Client: The target is Trp repressor-binding protein from Lactobacillus: MKKLIAHYSWSGTTKKAAQKLAKKEGADLLEITVPGHVYELGMRQVADLAISQLDNNEYPVIAHDQVPLVSYDQIIVAAPVWSGEPAVPAYSFLNANFPGFYNSMSKKPTITAFFEV

The starting antibody Fv, numbered sequentially along each chain, is: VH: QVQLQESGPGLVKPSQTLSLTCSFSGFSLSSSDMGAGWIRQPSGKGLEWLAHIHWKGKTHYNPSLKSRLTISKDTSKNQVSLKITSVTAADTAVYFCARLLSGTKGFGSWGQGTLVTVSS VL: DIQMTQSTSSLSASVGDRVTITCRASQSIYIFLNWYQQKPGKAVKLLIYWDDDLHSGVPSRFSGSGSGTDYTLTISSLQQEDFATYFCQQYLSYPFTFGQGTKLEIK

Predicted complex (target, then binder):
């Protein structure tokens, strides 16, 4: 099966986990980044910003390579945990690339999410 | 050196509330980006995860006990507490607190455990 | 819930032996498996995280391996201080669950 790991990493820990997972699963990697230094803050400030963003449905602009996402059988989304929730850039990725995800009209790809605790 | 110490009542009567406290040293909950949790072990049995609390206050509970569990923290005292309501003999166990490590690395530092017996 | 099964409850071995302890998950848990060591009256110790990474201060004679649903903890040359009970734990999803434990005893 063709698998992709789309990952966002703040401190580098999620990137290391995603790289290890990709090697064990034979998956391709897709790095998600946030331009504009939005999260170049301390952990407390990042956590506070994340809560505010989620409460207001404000998702940061993200960047990643353009790949044919529909060609994958499974997409794994990996991100750190901020304030007990997935990092906000993970939501940006899902909203941008899978807008019909909540309507359950699409059967492909299977989306599985992992979060750094 | 991170150390955790559990404090509990030792003996609790059925239907009462069991209260446990975990005190941290060598690590500050106010400066952490991680959390703490509770695991129990009934005599001669395996480990059961009960709950944990993240640094910013987000809580997670084992759904099999969720209605009876409350985890909370007091960062000024460097403490995490667990309450279990309506206890029965099935709640007799050694109770451990443990530090939850960031990066999906699990429970890195544990207390030595405190025995709680539920008996009439 | 993800069930973790350690089919061997007790294992006897001698100092110097190579010991393997197994753990099976009821579904794929990828790399999200930890190993712990428990001795009576002592704090539980984290040995291995992310399937095969050693926690700080853990001797190199301990190693992890596995993928998908089947995982192993190996002690390459058993030492006196290694006689203990060993638990695996999945960290993929709530509720976090442990194997039943494997007690390693002196032969």
């Amino acid at each position: 099966m063709k698998k992709l790991i789309a990952h966002y990493s703040w401190s580098g820990t999620t990137k290391k986990a995603a790289q290890k997972l990709a090697k064990k699963e034979g998956a391709d990697l897709l790095e998600i980044t946030v331009p504009g230094h939005v999260y170049e803050l301390g952990m407390r400030q990042v956590a506070d910003l994340a809560i505010s963003q989620l409460d207001n449905n404000e998702y940061p602009v993200i960047a990643h390579d353009q790949v044919p996402l529909v060609s994958y059988d499974q997409i794994i989304v990996a991100a750190p945990v901020w304030s007990g929730e997935p990092a906000v850039p993970a939501y940006s990725f899902l909203n941008a690339n899978f807008p019909g995800f909540y309507n359950s009209m699409s059967k492909k790809p299977t989306i599985t999410a992992f979060f750094e605790v | 050196q991170v150390q955790l110490q559990e404090s509990g009542p030792g003996l609790v009567k059925p239907s009462q509330t069991l209260s446990l406290t975990c005190s941290f040293s060598g690590f500050s909950l106010s400066s952490s980006d991680m959390g703490a949790g509770w695991i129990r072990q009934p005599s001669g049995k395996g480990l059961e995860w009960l709950a944990h609390i993240h640094w910013k206050g987000k809580t997670h509970y084992n759904p099999s006990l969720k209605s009876r569990l409350t985890i909370s923290k007091d960062t000024s005292k460097n403490q995490v507490s667990l309450k279990i309501t309506s206890v029965t003999a099935a709640d007799t166990a050694v109770y451990f607190c443990a530090r939850l490590l960031s990066g999906t690395k699990g429970f890195g530092s544990w207390g030595q455990g405190t025995l709680v017996t539920v008996s009439s | 819930d993800i069930q973790m099964t350690q089919s061997t409850s007790s294992l006897s071995a001698s100092v110097g032996d190579r010991v393997t302890i197994t753990c099976r998950a009821s579904q794929s848990i990828y790399i999200f498996l930890n190993w712990y060591q428990q001795k009576p009256g002592k704090a539980v110790k984290l040995l291995i995280y992310w399937d095969d990474d050693l926690h700080s201060g853990v001797p190199s004679r301990f190693s992890g391996s596995g993928s998908g649903t089947d995982y192993t903890l190996t002690i390459s040359s058993l030492q006196q201080e290694d006689f203990a009970t060993y638990f695996c734990q999945q960290y993929l999803s709530y509720p976090f669950t442990f194997g039943q434990g494997t007690k390693l005893e002196i032969k």

Consultant: Every structure and binding change here is a computational prediction, not an experimental observation.

Client: What does the first step, light Trp50 to Phe, do?

Consultant: It is expected to enhance affinity and is carried forward. In CDR-L2, Trp lies against target Thr13, Lys16, Ala17 and Lys20. Phe keeps Ala17, Lys20 and the backbone hydrogen bond to Lys20, trading the others for target Phe115. Light Tyr30 also gains target Ile76 and Thr112, and heavy Ser102 reaches target Val117, so the smaller ring may let the antibody settle closer.

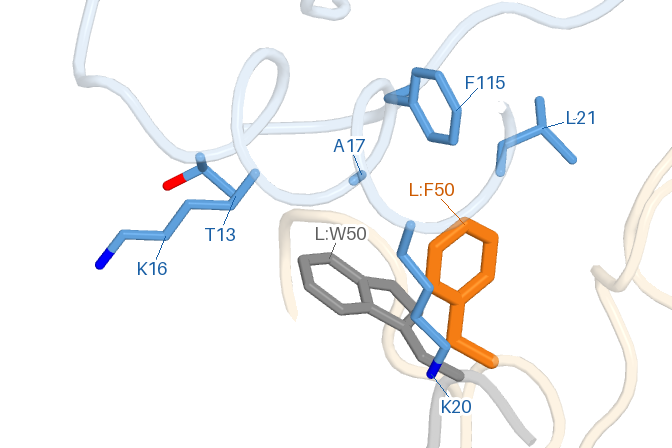
Light Trp50 to Phe, with the old side chain gray, the new one orange, and target residues including Ala17, Lys20 and Phe115 blue. Here and below, any dashes link polar atoms that lie close in one sampled model; some don't hold up in repeat predictions, and the text doesn't count them.

Client: And heavy Gly35 to Val?

Consultant: This is superior by the score and becomes the best design so far. Neither residue makes a lasting target contact from this CDR-H1 position, but heavy His54 now meets target Ser83. The benefit may be indirect, perhaps through firmer support of the loops.

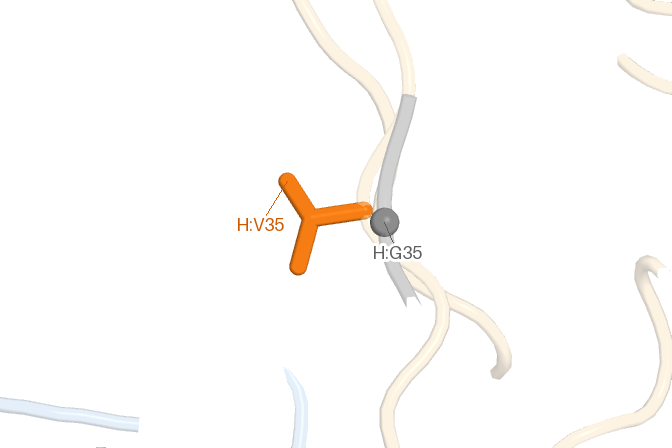
Heavy Gly35 to Val, with no target residue near enough to draw.

Client: What about light Leu92 to Tyr?

Consultant: It is expected to reduce affinity, so Leu stays. In CDR-L3, Leu only grazes target Thr112, and Tyr merely brushes Thr110 and Thr112. The larger ring apparently finds nothing to grip, while heavy His54 loses target Ser83.

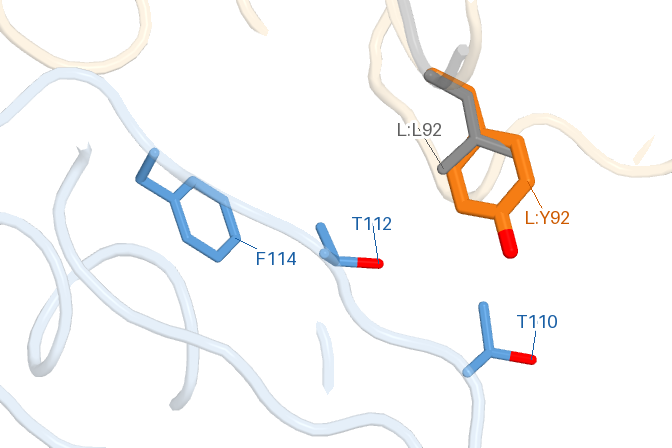
Light Leu92 to Tyr beside target Thr110, Thr112 and Phe114.

Client: How do heavy Ser32 to Phe and heavy His54 to Asn fare together?

Consultant: By the score, the pair is far inferior and is dropped. Heavy residue 32 touches target Met43 either way. In CDR-H2, His54 rests on target Ser83 and Gly84 and hydrogen bonds to the Gly84 backbone, whereas Asn hardly reaches Gly84. That loss is a plausible cause, though the mutations cannot be judged separately.

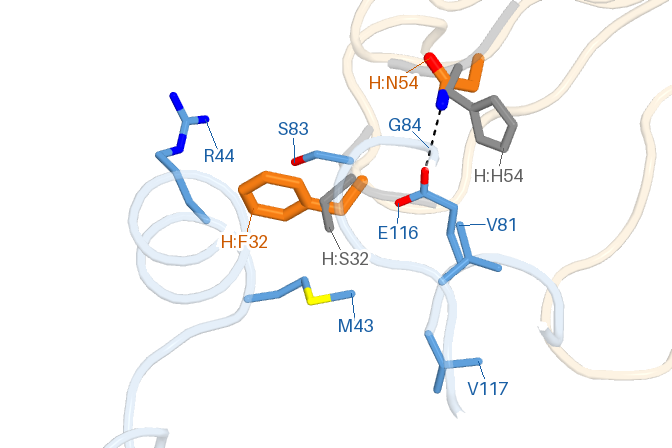
Heavy Ser32 to Phe and His54 to Asn near target Met43, Ser83 and Gly84.

Client: What happens with light Tyr30 to Gly?

Consultant: Affinity is expected to be sharply reduced, and Tyr remains. This CDR-L1 ring covers target Leu21, Glu25, Ile76 and Thr112 and hydrogen bonds to Gln74. Gly, lacking a side chain, only skims the target helix. Light Ile31 and Asp52 also lose their hold on target Lys24, suggesting that Tyr anchors its neighbors.

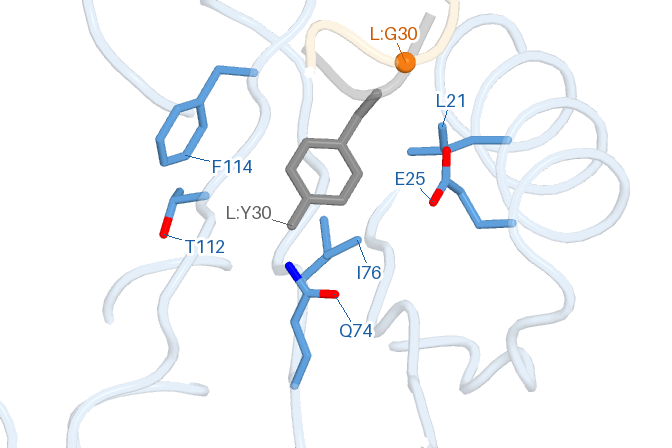
Light Tyr30 to Gly among target Leu21, Glu25, Gln74 and Ile76.

Client: And light Ile31 to Lys?

Consultant: It is far inferior by the score, so Ile is kept. Ile nestles against target Lys20, Leu21 and Lys24. The variant has no reliably predicted pose, so contacts cannot explain the result, though a positive charge between two lysines would probably be repelled.

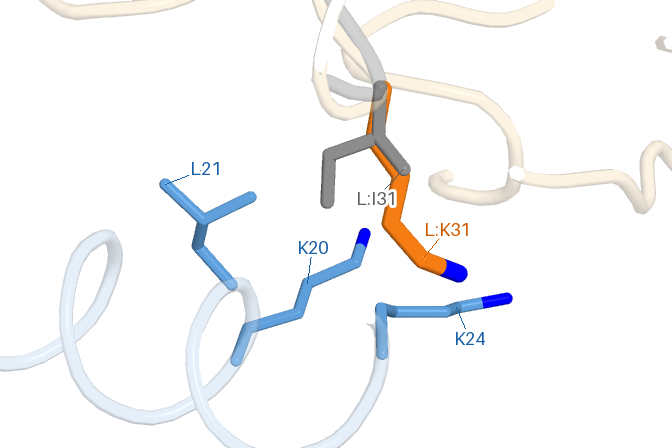
Light Ile31 to Lys, overlaid on the earlier design's pose, with target Lys20, Leu21 and Lys24.

Client: What if the next step is light Phe50 to Trp?

Consultant: The reversal is expected to reduce affinity, leaving Phe in place. Both rings contact target Ala17 and Lys20. Trp adds target Thr13, and the light Gly66 backbone gains a hydrogen bond to target Lys24. These gains do not explain the outcome, but it agrees with the first step.

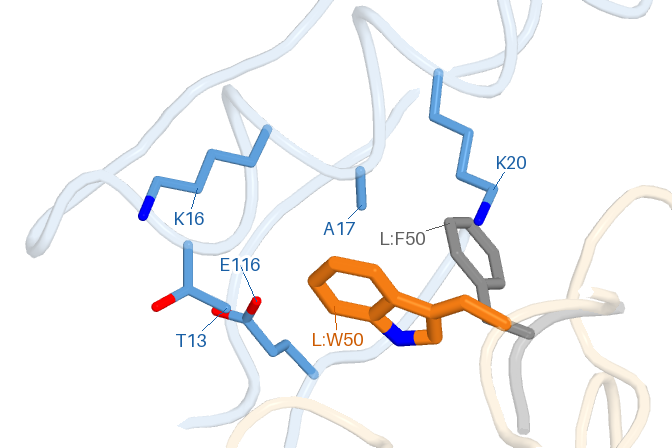
Light Phe50 to Trp near target Thr13, Ala17 and Lys20.

Client: How about light Asp53 to Glu?

Consultant: It is level by the score, and Asp stays. Either acid forms a salt bridge with target Lys20, so charge seems to matter more than length. Heavy Lys56 loses contact with target Ile51 at no evident cost.

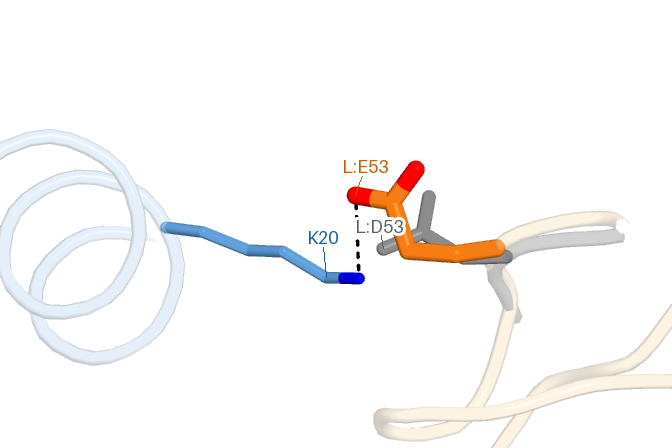
Light Asp53 to Glu beside target Lys20.

Client: And heavy Ser30 to Glu?

Consultant: Expected affinity is essentially unchanged, so the mutation is not adopted. Both residues make a backbone hydrogen bond to target Arg44, and Glu's charge adds no salt bridge.

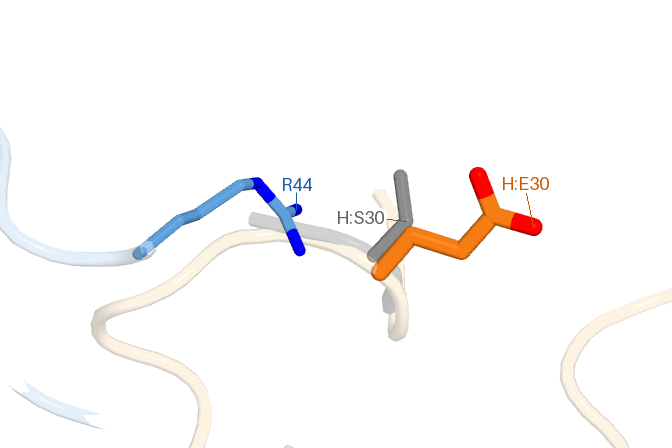
Heavy Ser30 to Glu beside target Arg44.

Client: What about heavy Ser30 to Asp with heavy His54 to Tyr?

Consultant: Together they are expected to enhance affinity, and both join the best design so far. Asp keeps the backbone hydrogen bond to target Arg44 and adds a salt bridge, perhaps because it places its charge better than the longer Glu. Tyr gives up the hydrogen bond to target Gly84 but spreads over Val81 as well as Ser83 and Gly84. Either mutation, or both, could be responsible.

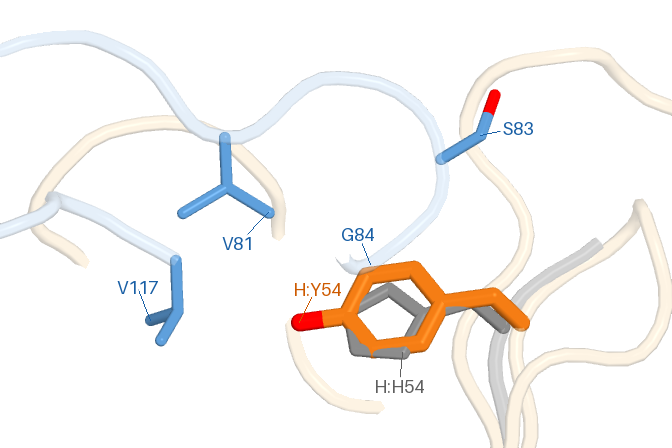
Heavy His54 to Tyr with target Val81, Ser83 and Gly84.

Client: What does light Leu92 to His do?

Consultant: The score rates it about equal, so Leu remains. In this design Leu leans on target Phe114, and His does likewise, which may explain the tie.

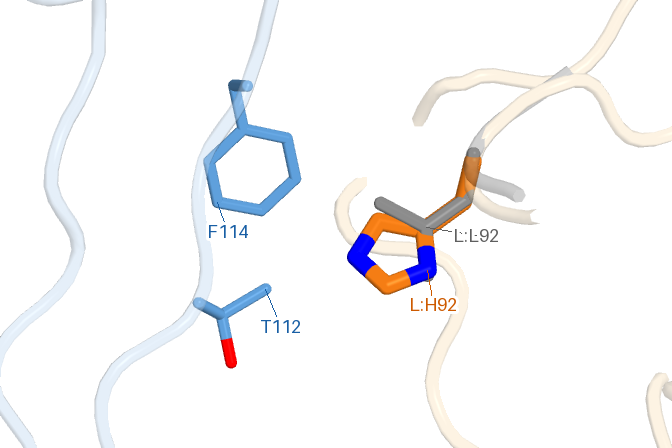
Light Leu92 to His near target Thr112 and Phe114.

Client: And light Ile31 to Phe?

Consultant: That is inferior by the score and is set aside. Phe retains target Leu21 and Lys24 but exchanges Lys20 for Glu25, which light Tyr30 then loses. The ring may crowd its neighbor where the compact Ile fits.

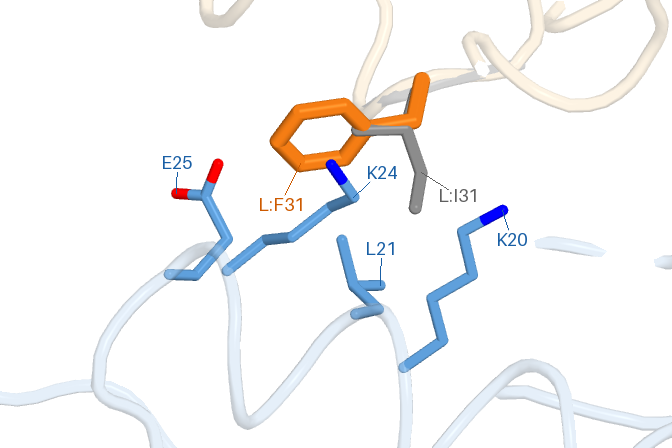
Light Ile31 to Phe with target Lys20, Leu21, Lys24 and Glu25.

Client: How does light Asp53 to Gln fare?

Consultant: Reduced affinity is expected, so Asp is retained. The salt bridge to target Lys20 fades to a glancing contact, and light Asp52 loses its bridge to target Lys24, although heavy Lys56 gains target Ala47. Since Glu is tolerated and the similarly sized Gln is not, the negative charge is probably what counts.

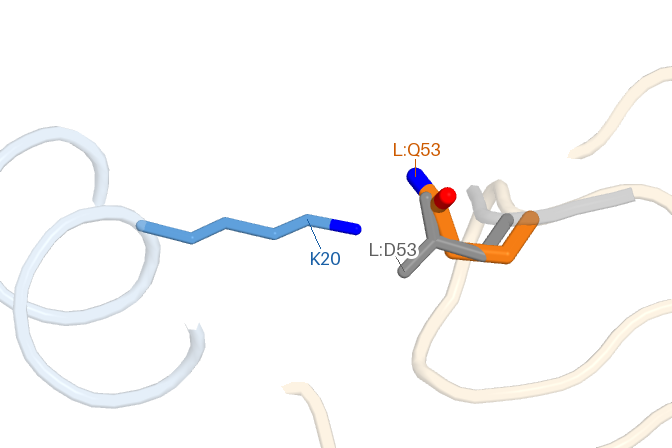
Light Asp53 to Gln beside target Lys20.

Client: What about heavy Tyr54 to His with light Phe32 to Tyr?

Consultant: This pair is inferior by the score, and neither is kept. His still touches target Ser83 and Gly84 but loses Val81, while either ring at light 32 meets target Phe114. That hints at a value for the Val81 contact, but the added hydroxyl at light 32 could also be responsible.

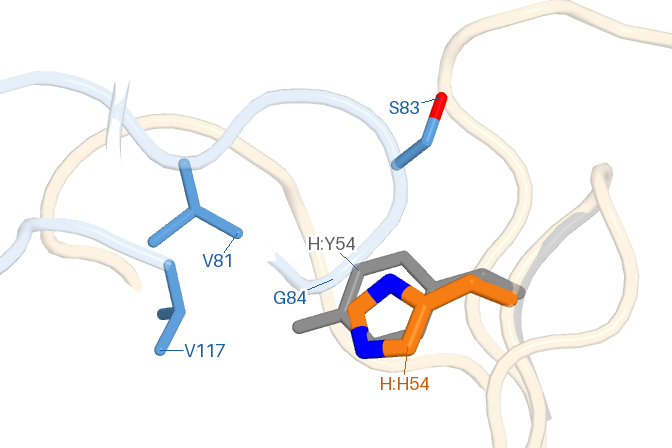
Heavy Tyr54 to His with target Val81, Ser83 and Gly84.

Client: And light Ile31 to Glu with light Tyr91 to Leu?

Consultant: They are expected to reduce affinity greatly and are discarded. Glu keeps target Lys24 but loses Lys20 and Leu21, and it sits near the like charge of target Glu25. Lost packing and repulsion are plausible causes. Neither residue at light 91 steadily touches the target, though an indirect effect is possible.

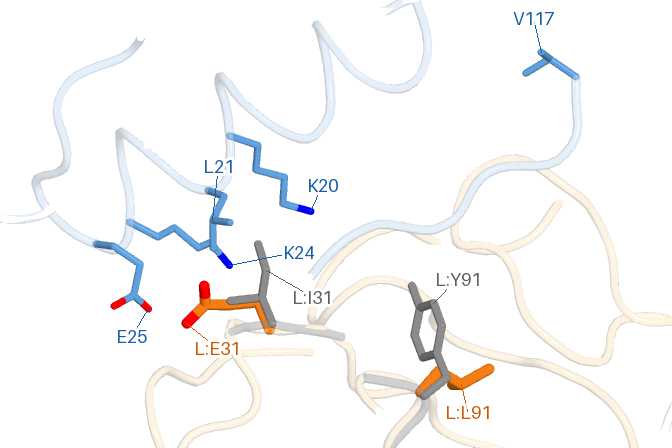
Light Ile31 to Glu and Tyr91 to Leu, with target Lys20, Leu21, Lys24 and Glu25.

Client: What happens with light Asp52 to Trp?

Consultant: It is far inferior by the score, so Asp stays. Asp forms salt bridges with target Lys20 and Lys24. Trp lies against both lysines but cannot balance their charge, which likely accounts for the drop.

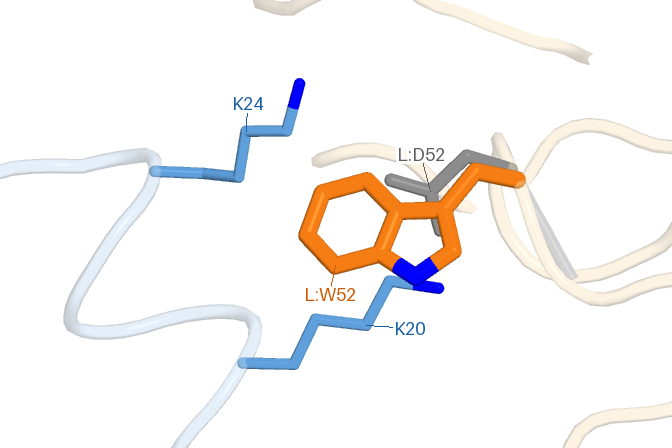
Light Asp52 to Trp beside target Lys20 and Lys24.

Client: Which design is best overall?

Consultant: The one combining light Trp50 to Phe with heavy Ser30 to Asp, Gly35 to Val and His54 to Tyr. It is far superior to the start by the score, and its interface is confidently predicted. Its sequence is: VH: QVQLQESGPGLVKPSQTLSLTCSFSGFSLDSSDMVAGWIRQPSGKGLEWLAHIYWKGKTHYNPSLKSRLTISKDTSKNQVSLKITSVTAADTAVYFCARLLSGTKGFGSWGQGTLVTVSS VL: DIQMTQSTSSLSASVGDRVTITCRASQSIYIFLNWYQQKPGKAVKLLIYFDDDLHSGVPSRFSGSGSGTDYTLTISSLQQEDFATYFCQQYLSYPFTFGQGTKLEIK

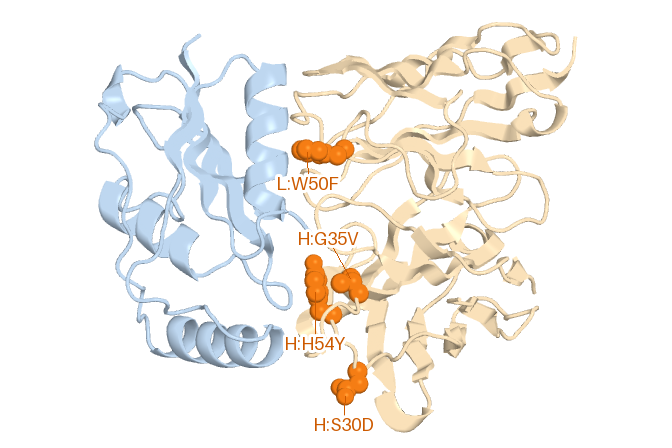
The final complex, with the target pale blue, the antibody pale orange, and side chains that differ from the start as orange spheres.

Client: What does this target want from a binder?

Consultant: The predictions favor acids at light 51, 52 and 53, facing target Lys20 and Lys24. Beside them, they favor closely fitted packing: Tyr at light 30, compact hydrophobic Ile at light 31, and Phe over Trp at light 50. Light Phe32 and Leu92 cover target Phe114.

On the heavy chain, they favor Val35 behind the interface, and the pairing of Asp30 at target Arg44 with Tyr54 over target Val81, Ser83 and Gly84. Heavy Lys56 and Lys58 bridge to target Asp48 and Glu85, heavy Trp55 rests on target Arg44 and Ala47, and CDR-H3 holds target Val117, though no step tests these.

The predictions argue against removing the charge at light 52 or 53, stripping the ring from light 30, placing Tyr at light 92, or putting charge or bulk at light 31.